Target, RecQ-mediated genome instability protein 2 from Araneoidea (possibly a single domain): MSLCEKPARKLFINQCTKLVSEGLTANKHRSWTFLHKSQKYPAELIWIQGNIVNVSESQNSFMINDGTGIAVIASANKAPGYGAWITNGQYIMVIGEVLTTESSIEVRALKLTKLSDLNAESLWKLEVKDFWNFLEES

Starting design, a 73-residue minibinder: MISQELIDIVHQIDQMLHIFEDEEDYKKIEYLLKKLKDLTKDNKDLLKKIIDFLLKQSDNADVLIEIYNKVVQ

Folding the sequences together gives this model.
């Protein structure tokens, strides 16, 4: 699965506003980086989690809220993991590509996962912090 | 300072453990763990910290432990 060839970066949605566009690639996709402690980390893939708060009439897109912000998840119907379970209030994982950060955070879905563990939402705040804090201690 | 290559490998292992589905994913994790071992050969405390981090992040701790034991040999 080609999703595993590039690191996905765990981020809160409000951190996505800090992504820096490095311009367009030859394929007309934006190249994004995340700046952490003065180092640039490629963010071709990001990993966000949140509760679904609005599903479009076509069901091709929806919004998620992680408590720090709201992101629009585009092309959801084309991503592995898409299904009838996509409903308001469901907690989910999204791995995807950032489309824009200017007016809103928009992410093209590449993988969708239903998170049914009751602890997943509360643990996410610790998981994101741990993901970046282990970098500082080493 | 931790190298970017090492950090990318750790993030990829974490990702693979979360989306793990099949034997190809298992082989990819094994490959990444071998690279992790090589990159941390001179700093065993760092390797331990990384494995502890991965165990805390993953639902597939049993897969990680199995492959780690195989690779550490």
């Amino acid at each position: 699965m080609s999703l595993c060839e590039k690191p996905a970066r765990k981020l809160f949605i409000n951190q996505c506003t800090k992504l820096v566009s490095e311009g367009l690639t030859a394929n007309k996709h934006r190249s994004w980086t995340f700046l952490h402690k003065s180092q640039k980390y490629p963010a071709e893939l990001i990993w966000i989690q949140g509760n679904i708060v609005n599903v479009s009439e076509s069901q091709n897109s929806f919004m998620i809220n992680d408590g720090t912000g709201i992101a629009v998840i585009a092309s959801a119907n084309k991503a592995p993991g898409y299904g009838a379970w996509i409903t308001n209030g469901q907690y989910i994982m999204v791995i995807g590509e950032v489309l824009t950060t200017e007016s809103s955070i928009e992410v093209r879905a590449l993988k969708l996962t239903k998170l049914s563990d009751l602890n997943a939402e509360s643990l996410w705040k610790l998981e994101v912090k741990d993901f970046w804090n282990f970098l500082e201690e080493s | 300072m931790i190298s970017q290559e090492l950090i990318d490998i750790v993030h990829q292992i974490d990702q693979m453990l979360h989306i793990f589905e099949d034997e190809e994913d298992y082989k990819k994790i094994e490959y990444l763990l071998k690279k992790l071992k090589d990159l941390t050969k001179d700093n065993k405390d760092l390797l331990k910290k990384i494995i502890d981090f991965l165990l805390k992040q993953s639902d597939n701790a049993d897969v990680l432990i199995e492959i780690y034991n195989k690779v550490v040999q």

The site joined the target's N-terminal loop (L3 to K10), strand residues including Y41, W47 and K111, and a helix bearing F131, F134 and L135. Binder helix 1 touched all three regions, while helix 3 lay mainly against the target's helix. All structures and effects on binding described here were computed, not measured. Below, residues belong to the binder unless marked as the target's, and the baseline is the best design so far.

## Variant 1: D8N/M16R/I19A

With D8N/M16R/I19A in place, predicted binding fell. The salt bridge from D8 to target R9 became a hydrogen bond, and positions 16 and 19 lost their packing in the target's L3/C4 patch. Either loss could have contributed.

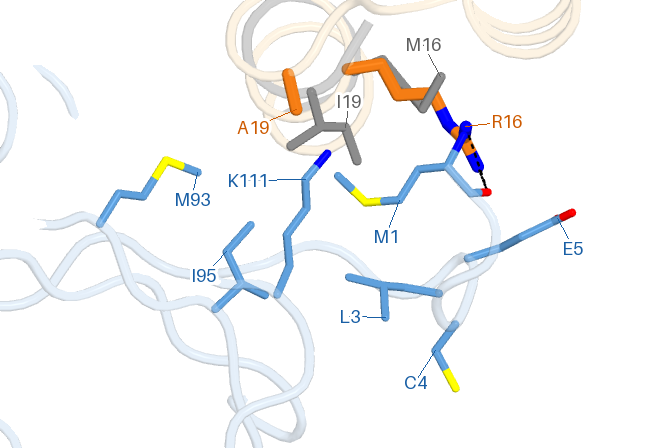
I19A and M16R near target L3, C4 and K111, with old side chains gray, new ones orange and target residues blue. Dashes in these pictures mark polar contacts in a single prediction; a bond that most other predictions lack is treated as absent in the text.

## Variant 2: E21D

When E21D was introduced, the prediction was essentially unchanged, and the baseline stayed. The shorter aspartate lost the salt bridge to target K111, suggesting that this pairing contributed little.

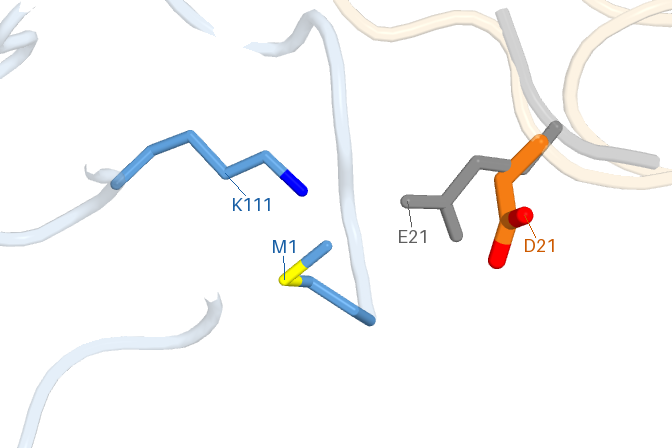
E21D with target M1 and K111.

## Variant 3: Q4V/H11V/D14Q

The modelled grip of the Q4V/H11V/D14Q variant loosened greatly. Q4 had rested on target Y41, H11 had engaged target R9 and F131, and D14 had paired with target K10. The variant could not be placed reliably, leaving its contacts unknown and no single substitution to blame.

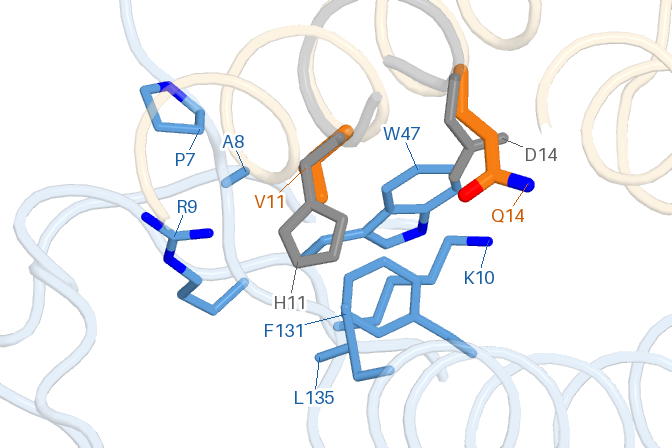
H11V and D14Q near target R9, K10 and F131.

## Variant 4: D8V/K49N/Q57R

The set D8V/K49N/Q57R was predicted to underperform the baseline by far. It replaced a salt-bridge partner of target R9 and the residues hydrogen-bonded to target K10 and the backbone of target E127 and E137. Arginine near target K10 might be repelled, but no dependable structure emerged to check this.

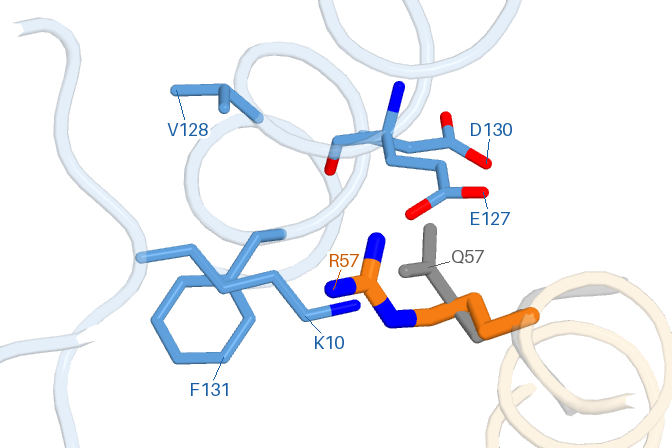
Q57R laid onto the earlier design's pose, near target K10, E127 and F131.

## Variant 5: D14S/L46A/K49I

The D14S/L46A/K49I variant seemed, by computation, to bind less strongly than the baseline. S14 lost the salt bridge to target K10, and I49 could not replace lysine's hydrogen bond to the backbone of target E137. L46 had only grazed the target, so the polar losses are the likelier explanation.

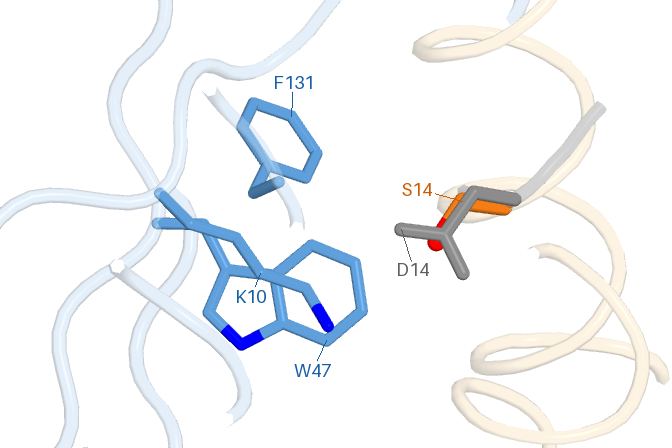
D14S with target K10, W47 and F131.

## Variant 6: H11S/D14A/Q15F

The H11S/D14A/Q15F variant's predicted affinity decreased sharply, and its position on the target was uncertain. Q15 had hydrogen-bonded to the backbone of target L3, K6 and A8, which a phenylalanine side chain cannot do. Shortening residues 11 and 14 may also have mattered.

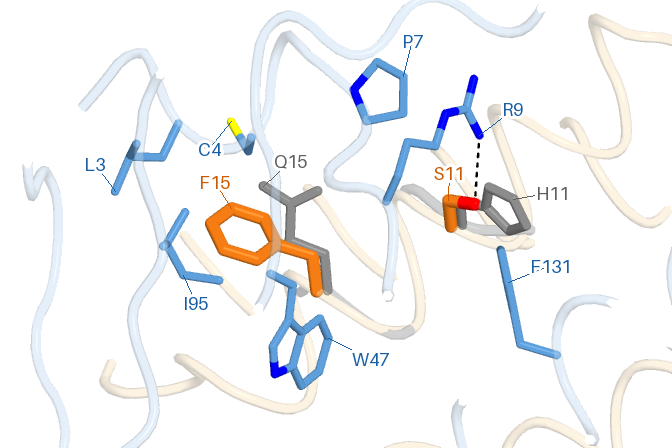
Q15F and H11S near target L3, P7, R9 and W47.

## Variant 7: Q12D

With Q12D alone, predicted binding fell steeply, and no reliable arrangement was found. Q12 had hydrogen-bonded to the backbone of target C4 and lain against target K6 and P7. Aspartate, short and charged, probably could neither span that surface nor comfortably shed its water there.

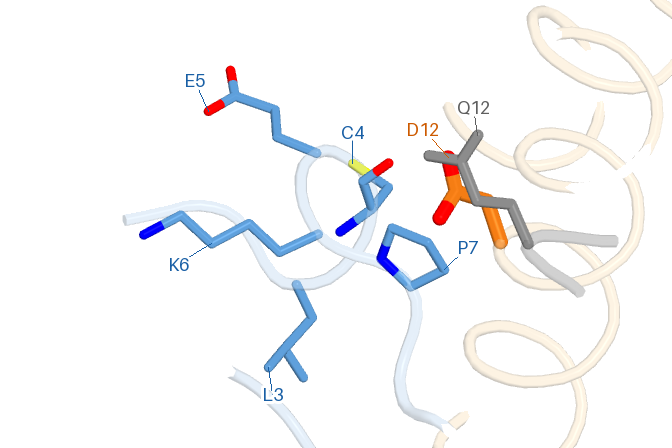
Q12D beside target L3 to P7.

## Variant 8: I2L

When I2L was introduced, computed binding hardly changed, so the baseline stayed. Both isomers touched target S138. Nearby contacts shifted, with V10 moving from target F134 to F131, for no evident net benefit.

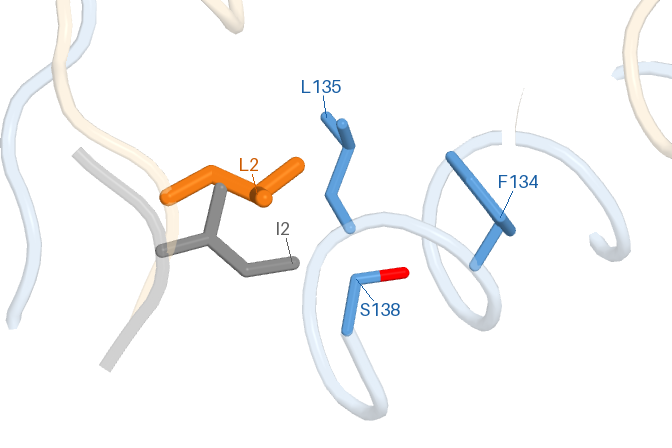
I2L with target F134, L135 and S138.

## Variant 9: I2L/H11F/H18K

The predicted grip of the I2L/H11F/H18K variant tightened, and all three substitutions entered the baseline. F11 gave up histidine's hydrogen bond to target R9 but nestled among target P7, R9, F131, W132 and L135, a largely nonpolar pocket suited to a phenyl ring. K18 kept the contact with target W47 and also reached target M93. Since I2L alone had been neutral, the gain probably came from position 11, position 18 or both.

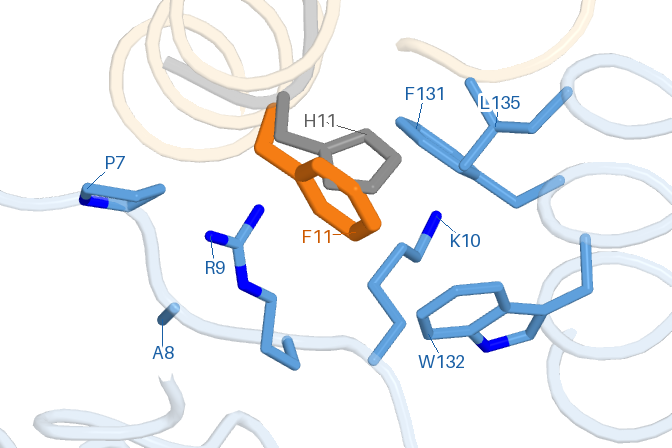
H11F among target P7, R9, F131, W132 and L135.

## Variant 10: I50T

I50T underperformed the baseline in predicted binding. Threonine still touched target F134, while K49 lost its contact with that ring. A smaller side chain bearing a hydroxyl probably covered the aromatic surface less well.

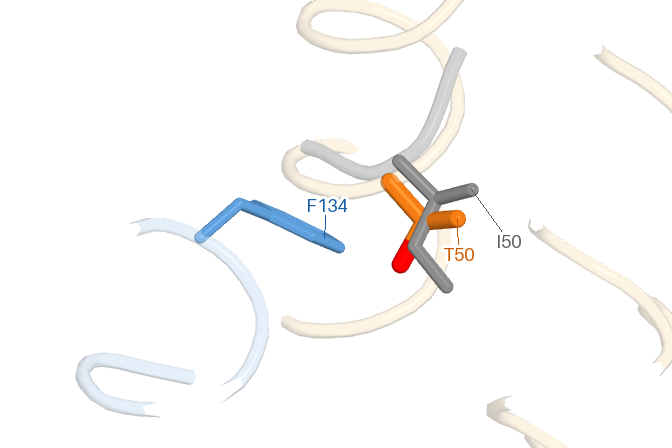
I50T with target F134.

## Variant 11: K28N

The K28N variant appeared in the model to bind more strongly, and it became the baseline. Lysine and asparagine at this helix 2 position both lay against target C4, so the contacts do not explain the gain.

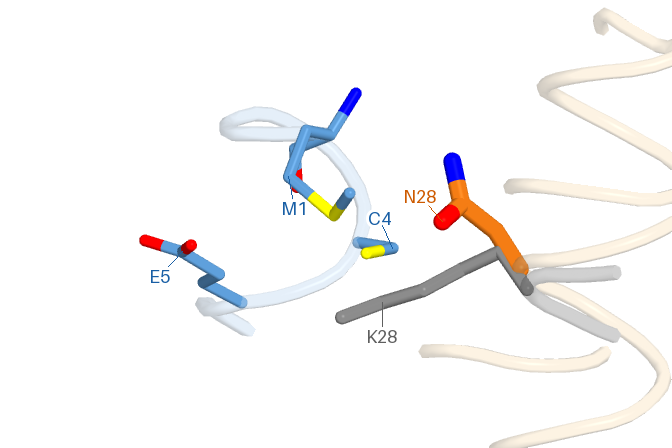
K28N with target M1, C4 and E5.

## Variant 12: M1I/F11H/I19L

The M1I/F11H/I19L variant's computed affinity decreased greatly. H11 formed hydrogen bonds to target R9 and the backbone of target A8, but lost phenylalanine's contacts with target K10 and L135. L19 no longer reached target L3, while I1 gained a backbone hydrogen bond to target S138. The added hydrogen bonds apparently did not repay the lost packing, although no substitution was isolated.

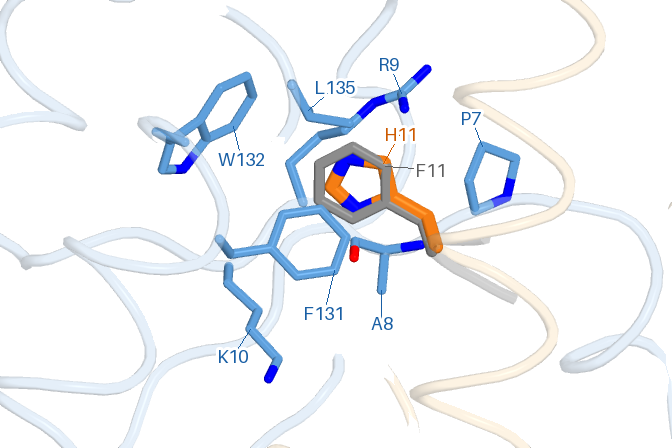
F11H among target A8, R9, F131, W132 and L135.

## Variant 13: N28Q/L32V/F53I

With N28Q/L32V/F53I in place, predicted binding dropped far below the baseline. N28 had touched target C4, L32 had brushed it, and F53 had covered target D130, F131 and F134. Losing that broad ring is a plausible cause, but the new complex was too uncertain to interpret.

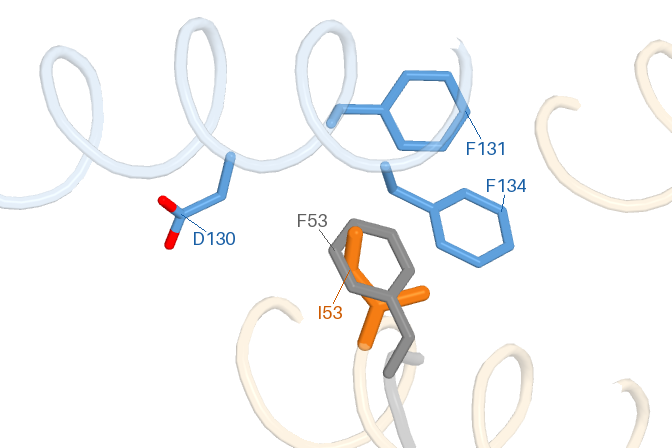
F53I with target D130, F131 and F134.

## Variant 14: D8L/F11Y/L32Y

When D8L/F11Y/L32Y was introduced, the computed verdict was severe impairment, with no trustworthy placement. Leucine could not keep D8's salt bridge to target R9, Y11 added a hydroxyl to a closely surrounded ring, and Y32 added bulk near target C4. Any of these might have hurt.

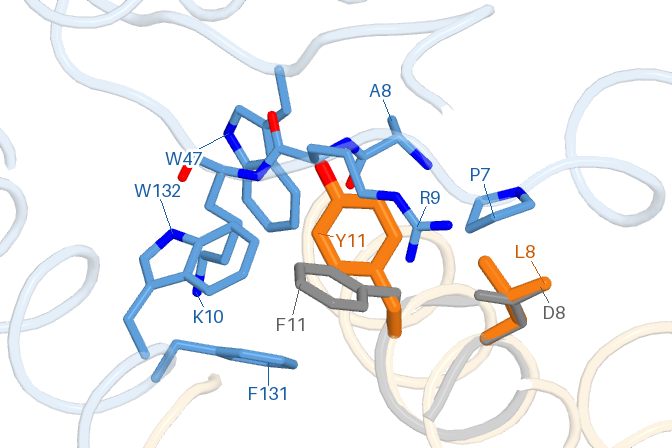
F11Y and D8L laid onto the earlier design's pose, near target P7, R9, F131 and W132.

## Variant 15: V10I/Q12M/D14A

The modelled grip of the V10I/Q12M/D14A variant tightened, making it the baseline. I10 stayed on target F131. M12 gave up glutamine's backbone hydrogen bonds and stretched along target C4 to P7, as a long, flexible side chain can. A14 still touched target F131 but lost target W47 and the salt bridge to target K10. That bridge was therefore dispensable here, so its loss need not explain variants 3, 5 and 6. Which substitution brought the gain remained unresolved.

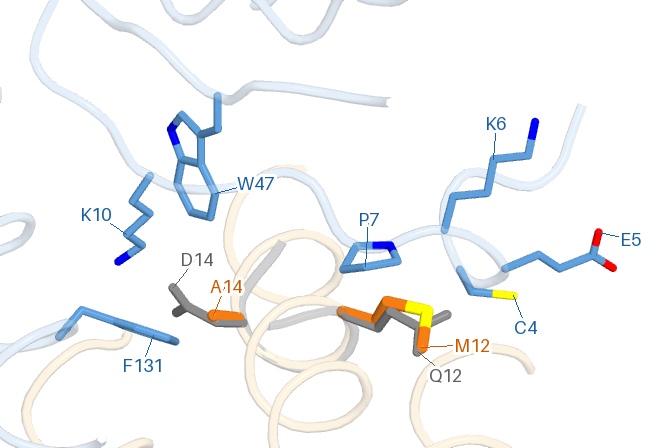
Q12M and D14A near target C4 to P7, K10 and F131.

## Variant 16: M16L/E21N/I50L

The set M16L/E21N/I50L fell far short of the baseline in predicted binding. L16 kept target C4 but lost target L3, N21 lost a marginal contact with target K111, and L50 stayed on target F134. D59 also came near the like-charged target E127. Reduced loop coverage and repulsion may have contributed, though these modest changes hardly explain so large a drop.

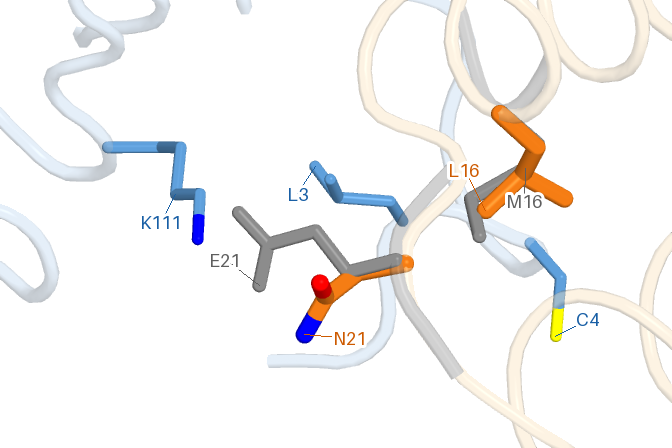
M16L and E21N with target L3, C4 and K111.

## The final design

The best design overall was variant 15: MLSQELIDIIFMIAQMLKIFEDEEDYKNIEYLLKKLKDLTKDNKDLLKKIIDFLLKQSDNADVLIEIYNKVVQ

It carried I2L/V10I/H11F/Q12M/D14A/H18K/K28N and was predicted to bind far better than the starting design, with a confidently modelled interface.

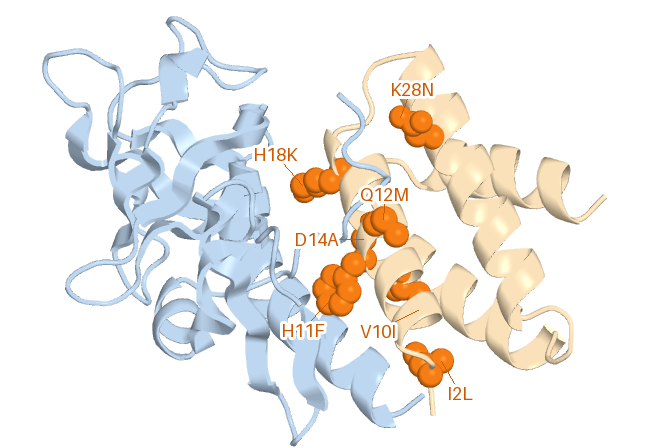
The final complex, with the target pale blue, the binder pale orange and side chains that differ from the start as orange spheres.

## What this target wants

The predictions favor a helix that fills the pocket between the target's N-terminal loop and its F131, W132 and L135, with phenylalanine at binder position 11. Along that loop, they favor a long, uncharged residue at 12, Q15 for backbone hydrogen bonds, M16 and I19 to cover target L3, and D8 opposite target R9. K18 offers a long side chain to target W47 and M93, and asparagine is preferred to lysine at 28. On helix 3, hydrophobic I50 and aromatic F53 suit the surface around target F134.

The clearest things to avoid are aspartate at 12 and threonine at 50, each tested alone. Grouped substitutions argue more tentatively against a more polar ring at 11, removing the ring at 53, or neutralizing D8. Salt bridges to target K10 and K111 appeared optional, and broad packing could make up for lost polar contacts in the predictions.